# Nanobody design against an Oceanospirillales putative thioesterase

The target was a protein from Oceanospirillales containing a putative thioesterase domain; the sequence used may cover just one domain. The binder was a 126-residue nanobody, numbered sequentially along its chain.

Target sequence: MLRAMEVDYRLYDGKQLQLTCPLSPNINDKGTFFGGSMSALTTICGWTMTSLKALEAGVNCDAVIAEQNLQFLTPARSELTAICECTTPETFTSCLQAGRRARLDLTVSLHSDGECVANFSGRYVAIPT

Starting nanobody: QVQLVESGGGLVQAGGSLRLSCAASGNINGKIATGWYRQTPGSQRELVATIVEFPGLEAGNTNYVDSVKGRFTISGDNAKNTVYLQMSSLKPEDTAVYYCNLDLFDIEDMEVYDYWGQGTQVTVSS

Predicted starting complex, target first:
């Protein structure tokens, strides 16, 4: 993925993560968000949440995605906001602190102009380094 | 290159207070999460507190290990690229080497770069 997406943090409060991505560098010929950028933003959002939860468990990890599903609902014509909420499962923390891989199943919704434009689900694995 | 400079450790009586500082320099643009860890001989480093701060926002999200909740406070000063650990009501079991850790999340490449300070000794006498 090229760094041209301009992904940025909007919010993280320990439970909810929001990332943003501007339209301009991610626009297609029809004036809407490029579907590849929408997919990348949701993947990045889940990866970021997994990495934050591993850091909060006190374990440096690599995070990888094992499975994903993305449903496009409607074209997006402005800045995207990716929203992910997660309460850390106790097993995630205990597995990592025992030096084992830990799974985290996450959902991410994409919003544009207050409207949900896509839904994502992903299975992430945190791997202690 | 990122460099971390720690200060504020020392010897203190039980019930006392110390303030640890971790000043970061170098290219730390963007995605910053900072933590304090501690280690006693024969044990692995354990997390004490973390703060996730975004450039330009005044408040960060903080997280603490249960044994220090209500006694320790992590905070940041983005203008100085410095993170503090205010330690109050210190107990002998808080005696350890305290390490500052900085994680740079390169979220577009999905990479984490981590940096460690040299450690500072905190000793709490009874």
């Amino acid at each position: 993925m090229l760094r041209a997406m301009e992904v940025d943090y909007r919010l993280y409060d320990g439970k909810q993560l929001q990332l943003t991505c501007p339209l301009s560098p991610n626009i297609n010929d029809k004036g809407t968000f490029f579907g590849g950028s929408m997919s990348a933003l949701t993947t990045i959002c889940g990866w970021t949440m997994t990495s934050l939860k591993a850091l909060e468990a006190g374990v440096n990890c690599d995070a990888v995605i094992a499975e994903q599903n993305l449903q496009f609902l409607t074209p997006a014509r402005s800045e995207l906001t990716a929203i992910c909420e997660c309460t850390t499962p106790e097993t995630f923390t205990s597995c990592l602190q025992a030096g084992r891989r830990a799974r985290l199943d996450l959902t991410v919704s994409l919003h544009s102009d207050g409207e949900c434009v896509a839904n994502f689900s992903g299975r992430y694995v945190a791997i202690p380094t | 290159q990122v460099q971390l400079v720690e200060s504020g450790g020392g010897l203190v009586q039980a019930g006392g207070s110390l303030r640890l500082s971790c000043a970061a320099s170098g290219n730390i643009n963007g995605k910053i999460a900072t933590g304090w860890y501690r280690q006693t001989p024969g044990s692995q480093r354990e997390l004490v507190a973390t703060i996730v701060e975004f450039p330009g926002l005044e408040a960060g999200n903080t997280n603490y290990v249960d044994s220090v909740k209500g006694r320790f406070t992590i905070s940041g000063d983005n203008a100085k690229n410095t993170v503090y650990l205010q330690m109050s009501s210190l107990k002998p079991e808080d005696t350890a080497v305290y390490y500052c850790n900085l994680d740079l999340f390169d979220i577009e490449d999905m990479e984490v770069y981590d940096y460690w300070g040299q450690g500072t000794q905190v000793t709490v006498s009874s």

The target site combined a largely hydrophobic helix face (Ile44, Trp47, Leu52, Leu55) with an N-terminal loop and strand (Val7, Tyr9, Leu11, Tyr12). All structures and binding outcomes here came from computation, and none was measured. Each variant was compared with its parent, the best design up to that point.

## 1. D103N

D103N, in CDR3, scored far above the starting design and became the parent. Both Asp and Asn lay against target Leu55, so the gain may reflect removing a charge from a hydrophobic neighbourhood without changing size. Binder Phe54 also reached target Leu17, and binder Phe105 reached target Thr48.

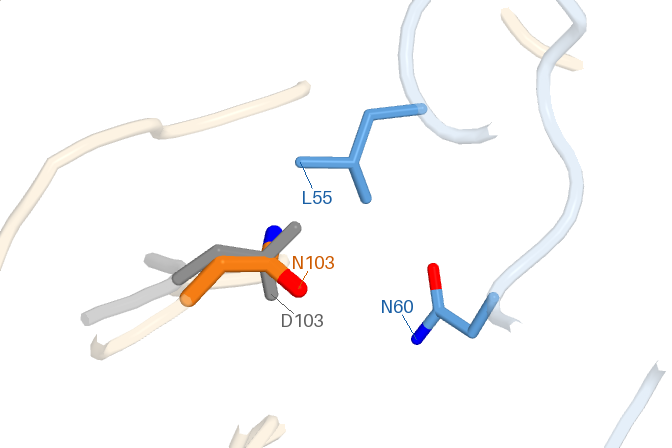
D103N beside target Leu55 and Asn60, with the old side chain in gray, the new one in orange and target residues in blue. Throughout, dashed lines are the polar contacts of just the one model drawn; some don't hold up in repeat predictions, and the text doesn't count them.

## 2. I107Y

I107Y, in CDR3, scored far below the parent and was dropped. The isoleucine had nestled among target Val7, Tyr9, Ile44 and Trp47, whereas tyrosine only grazed Tyr9. Its long, rigid ring probably did not fit this hydrophobic pocket.

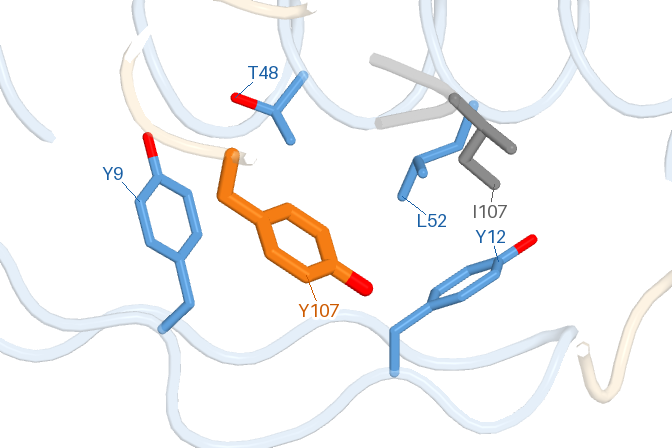
I107Y with target Tyr9, Tyr12, Thr48 and Leu52, the old binder overlaid on the new pose.

## 3. A33M and I107L

With A33M in CDR1 and I107L in CDR3, predicted affinity was higher, and both mutations were kept. The alanine had touched only target Leu55; methionine extended to Leu52 and Glu56 as well. Binder Leu107 stayed among target Val7, Tyr9 and Ile44, exchanging Trp47 for Thr48. Either fuller helix coverage or a better pocket fit could explain the gain.

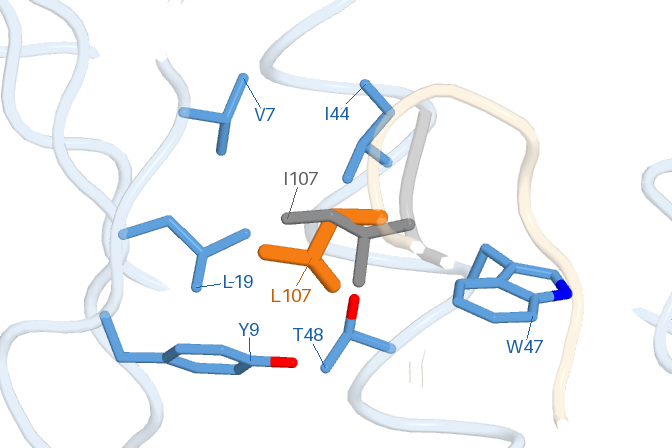
I107L among target Val7, Tyr9, Ile44, Trp47 and Thr48.

## 4. V52I, N103I and F105Y

V52I in CDR2, with N103I and F105Y in CDR3, was far inferior by the score and was discarded. The complex could not be modelled reliably. In the parent, binder Val52 had met target Tyr12, Asn103 had met target Leu55, and Phe105 had lain along the helix. Crowding or a buried hydroxyl may have interfered, but no single mutation could be blamed.

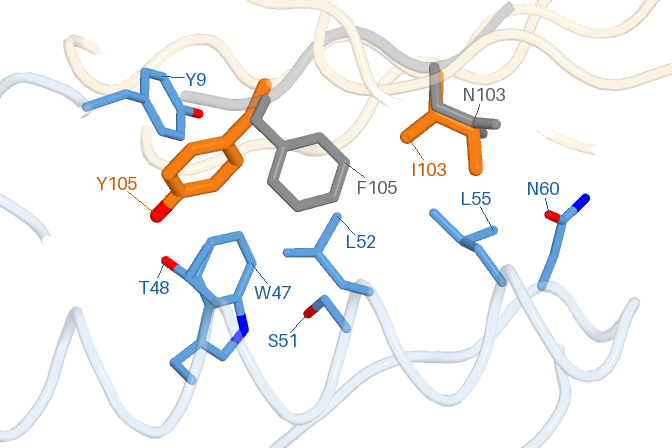
F105Y and N103I near target Trp47, Leu52 and Leu55, the variant overlaid on the earlier pose.

## 5. D106N

D106N, in CDR3, scored about level with the parent, which was retained. Both side chains merely brushed target Trp47, suggesting that charge mattered little at this peripheral position.

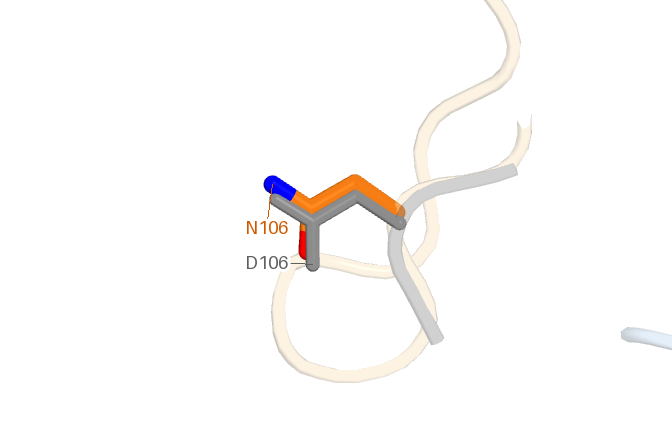
D106N, with no target residue near enough to be drawn.

## 6. V52Y, E108K and V112L

Predicted affinity was far lower with V52Y in CDR2 plus E108K and V112L in CDR3, so the parent stood. No dependable binding pose emerged. Binder Glu108 had hydrogen-bonded to the backbone of target Met5, Glu6 and Val7, and lysine cannot accept hydrogen bonds as a carboxylate does. Enlarging the valines beside target Tyr12 and Trp47 could also have contributed.

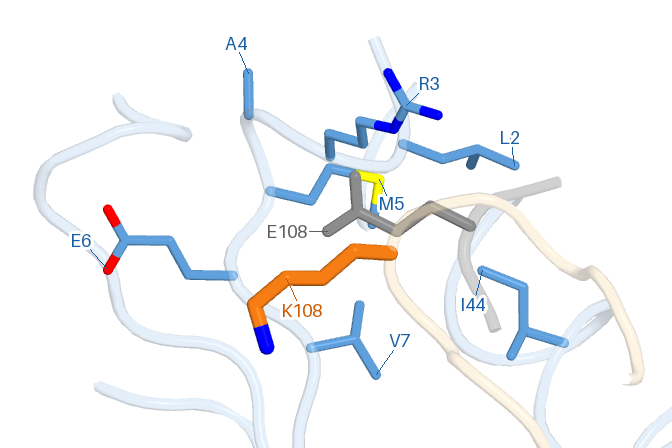
E108K beside the target's N-terminal stretch, Leu2 to Val7, and Ile44.

## 7. M110L

M110L, in CDR3, left the score essentially unchanged and was not adopted. Leucine kept target Trp47 but lost methionine's reach to Thr43 and Ile44. Nearby, binder Glu108 exchanged its hold on target Met5 for a salt bridge with Arg3, so losses and gains may have cancelled.

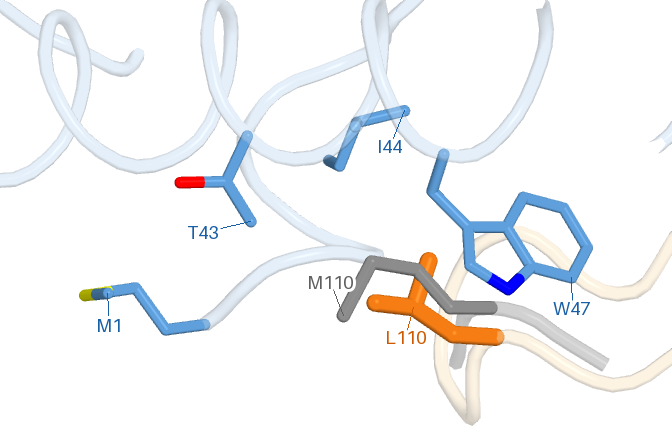
M110L with target Met1, Thr43, Ile44 and Trp47.

## 8. L107V and E108Q

The CDR3 pair L107V and E108Q scored below the parent and was set aside. The shorter valine no longer reached target Thr48. Glutamine only skimmed the target's N-terminal loop, losing glutamate's backbone hydrogen bonds. Either an underfilled pocket or the missing carboxylate could account for the decline.

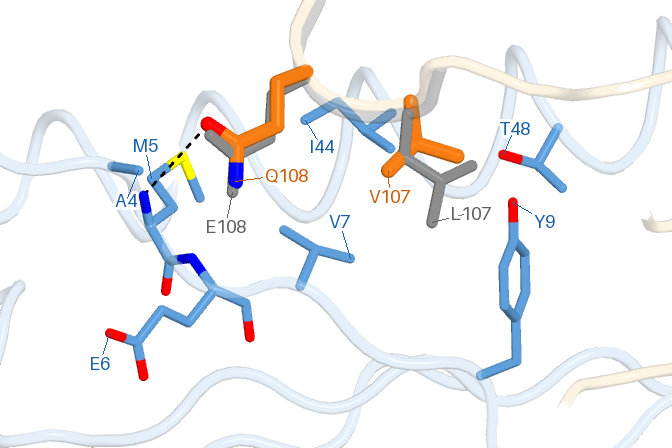
E108Q and L107V with target Ala4 to Val7, Tyr9, Ile44 and Thr48.

## 9. F54W, P55L and M110L

F54W and P55L in CDR2, combined with M110L, scored far below the parent and went no further. The model gave no trustworthy placement. Binder Phe54 had covered the target strand from Tyr9 to Tyr12, with Pro55 at its edge. Since M110L alone was neutral, the likelier causes were tryptophan's bulk or the loss of proline's constraint on the loop.

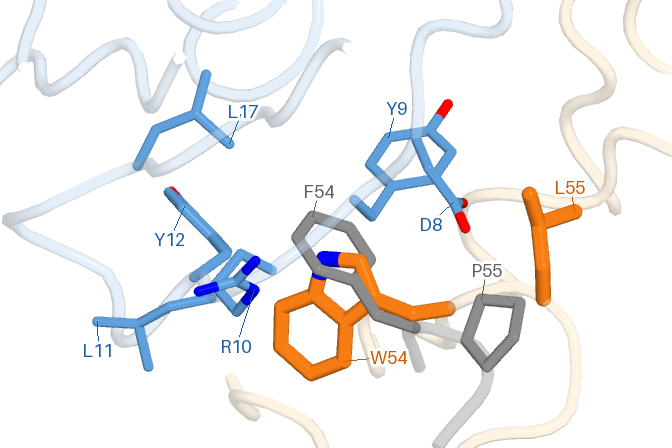
F54W and P55L along target Asp8 to Tyr12 and Leu17, the variant overlaid on the earlier pose.

## 10. T50R and E108M

T50R in CDR2 with E108M in CDR3 gave far lower predicted affinity, and neither was kept. Arginine hydrogen-bonded to the backbone of target Leu55 and Glu56, which threonine had scarcely reached, but binder Met33 lost target Leu52 and Glu56. Binder Met108 touched target Leu2, Arg3 and Val7 without replacing glutamate's hydrogen bonds. The new contacts apparently did not repay the losses.

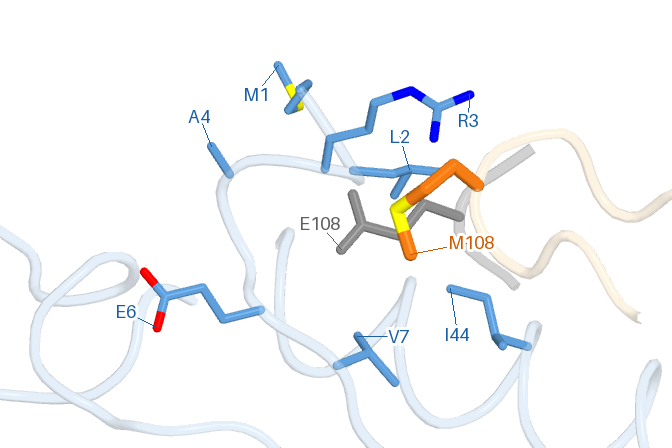
E108M beside target Leu2, Arg3, Val7 and Ile44.

## 11. V52T and D106V

V52T in CDR2 with D106V in CDR3 was inferior by the score, leaving the parent in place. Threonine still met target Tyr12, while binder Val106 made no lasting contact. Binder Phe54 lost target Leu11, and Leu107 lost target Val7. A hydroxyl may have suited the surface near Tyr12 less than a methyl, though valine could also have disturbed CDR3.

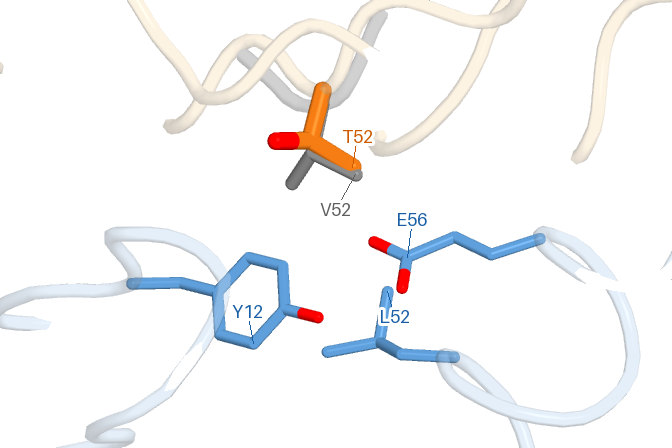
V52T with target Tyr12, Leu52 and Glu56.

## 12. I32V, M33Y and D114G

I32V and M33Y in CDR1, with D114G in CDR3, scored above the parent, and all were carried forward. Binder Val32 preserved the contact with target Tyr9. Tyrosine gave up methionine's contacts with target Leu52 and Glu56, but stayed against Leu55 and hydrogen-bonded to its backbone. Glycine shed only a marginal contact with target Asn60. The new hydrogen bond was a plausible contributor, although no mutation was tested alone.

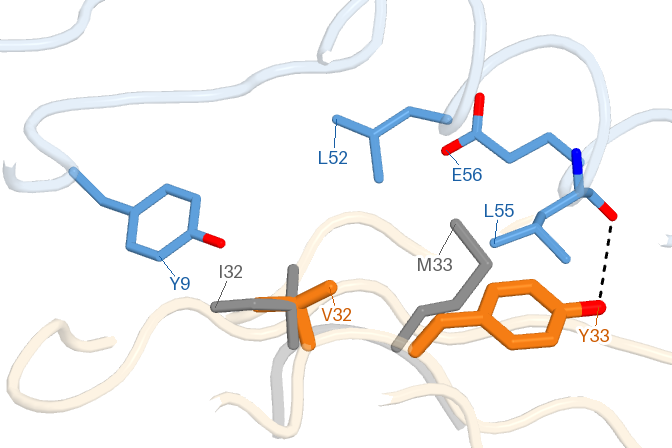
M33Y and I32V with target Tyr9, Leu52, Leu55 and Glu56.

## 13. V52Y, F105I and M110V

V52Y in CDR2, with F105I and M110V in CDR3, was far inferior by the score and was dropped. The pose shifted, and tyrosine retained only target Tyr12. Binder Phe105 had spanned the helix from Trp47 to Leu55, but isoleucine held just Leu52; binder Val110 held just target Trp47. Extra bulk in CDR2 and smaller CDR3 side chains may together have unseated the nanobody.

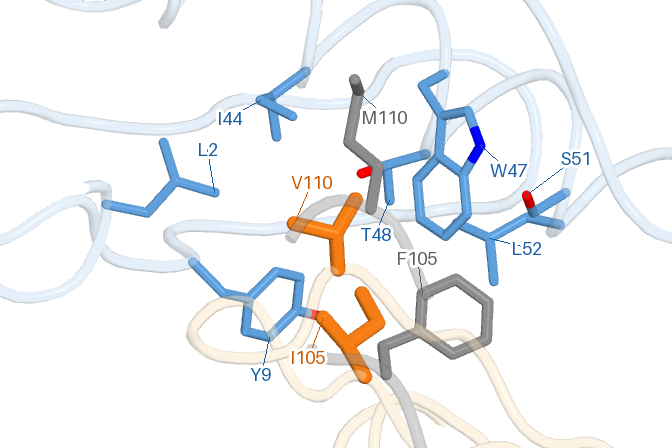
F105I and M110V near target Ile44, Trp47, Thr48, Ser51 and Leu52.

## 14. V112P

V112P, in CDR3, made predicted affinity far lower and was not retained. Proline touched target Trp47 just as valine had, so local contacts did not explain the fall. Binder Leu107 and Glu108 both lost close contact with target Val7, suggesting that proline's restricted backbone distorted the loop.

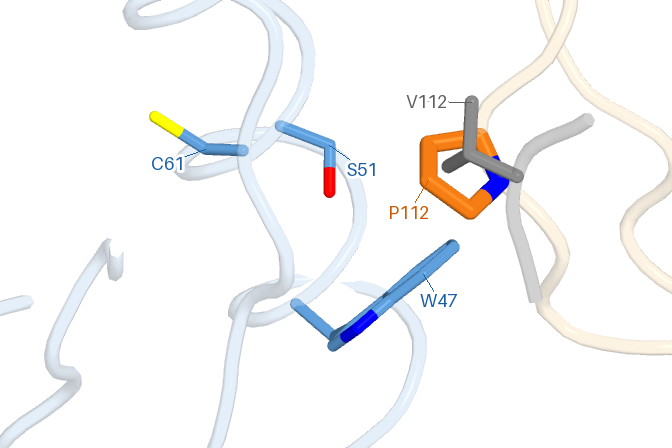
V112P with target Trp47, Ser51 and Cys61.

## 15. F105L

F105L, in CDR3, scored below the parent, which stayed. Leucine kept target Trp47 and Leu52 but lost Thr48, Ser51 and Leu55. Hydrophobicity alone seemed insufficient: the broad ring covered more of the helix.

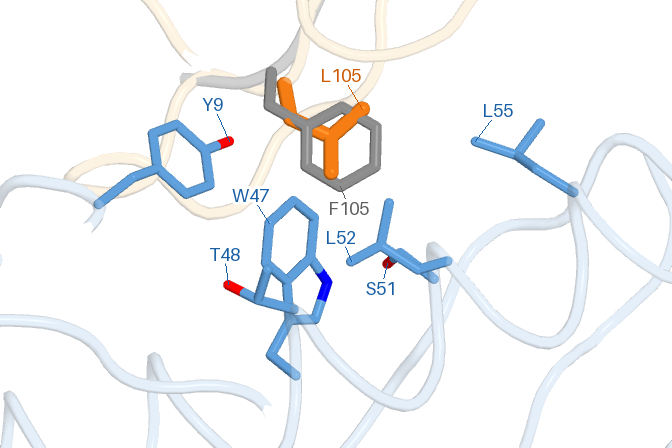
F105L with target Tyr9, Trp47, Thr48, Ser51, Leu52 and Leu55.

## 16. F54G

F54G, in CDR2, scored far below the parent and was discarded. The ring had bridged target Tyr9, Leu11, Tyr12, Leu17 and Leu52, while glycine made no persistent contact. The pose moved and binder Tyr33 lost its hydrogen bond, consistent with Phe54 acting as an anchor.

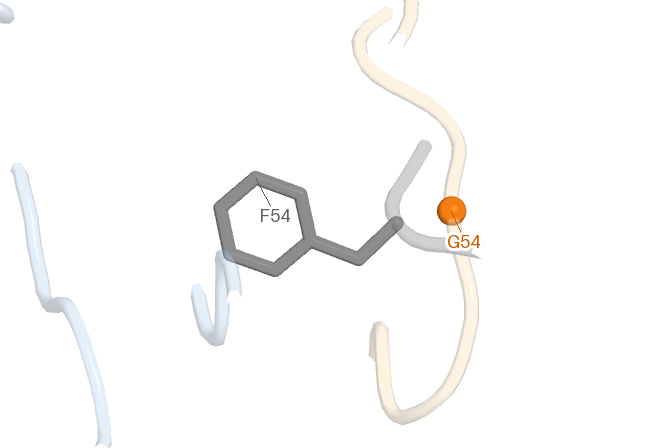
F54G, the old binder overlaid on the new pose, with no target residue close enough to draw.

## 17. Y33M, F54L and G114N

Predicted affinity was lower with Y33M in CDR1, F54L in CDR2 and G114N in CDR3, and none was adopted. Methionine touched target Leu55 without tyrosine's hydrogen bond. Binder Leu54 kept target Tyr9 and Tyr12 but lost Leu11, Leu17 and Leu52. Asparagine's new contact with target Asn60 apparently did not compensate.

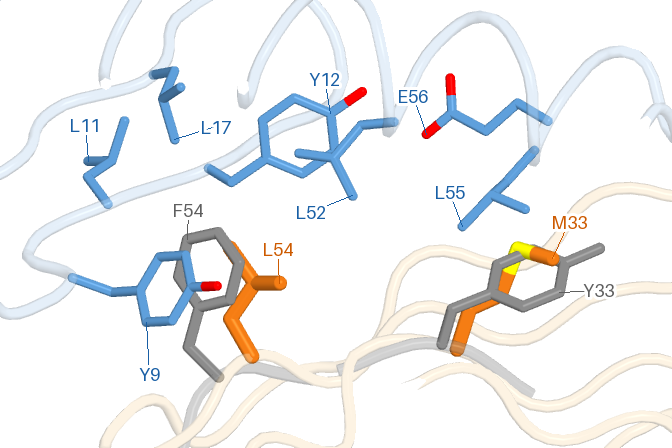
F54L and Y33M with target Tyr9, Leu11, Tyr12, Leu17, Leu52, Leu55 and Glu56.

## Final design

Variant 12 was the overall best, carrying I32V, A33Y, D103N, I107L and D114G relative to the start. It scored far above the starting nanobody, and its interface was modelled with confidence.

Final nanobody: QVQLVESGGGLVQAGGSLRLSCAASGNINGKVYTGWYRQTPGSQRELVATIVEFPGLEAGNTNYVDSVKGRFTISGDNAKNTVYLQMSSLKPEDTAVYYCNLNLFDLEDMEVYGYWGQGTQVTVSS

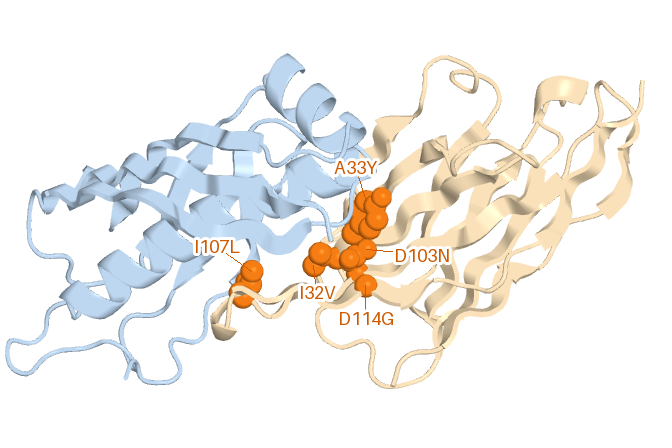
The whole final complex, with the target pale blue, the binder pale orange and side chains differing from the start as orange spheres.

## What this target wants from a binder

The predictions favored phenylalanine at binder position 54, bridging the target's strand and helix, and at 105, lying along the helix. Position 107 suited a medium aliphatic side chain, leucine or isoleucine, in the pocket formed by target Val7, Tyr9 and Ile44. Beside target Leu55, neutral Asn103 was preferred to aspartate.

Evidence from combined mutations also favored binder Tyr33 for its hydrogen bond to target Leu55, Glu108 for its grip on the N-terminal backbone, and compact Val52 beside target Tyr12. Binder position 106 tolerated asparagine, and 110 accepted methionine or leucine against target Trp47.

The predictions argued against shrinking either phenylalanine, placing tyrosine at 107 or putting proline at 112. Every variant replacing binder Val52 or Glu108 also scored lower, though always with other mutations present.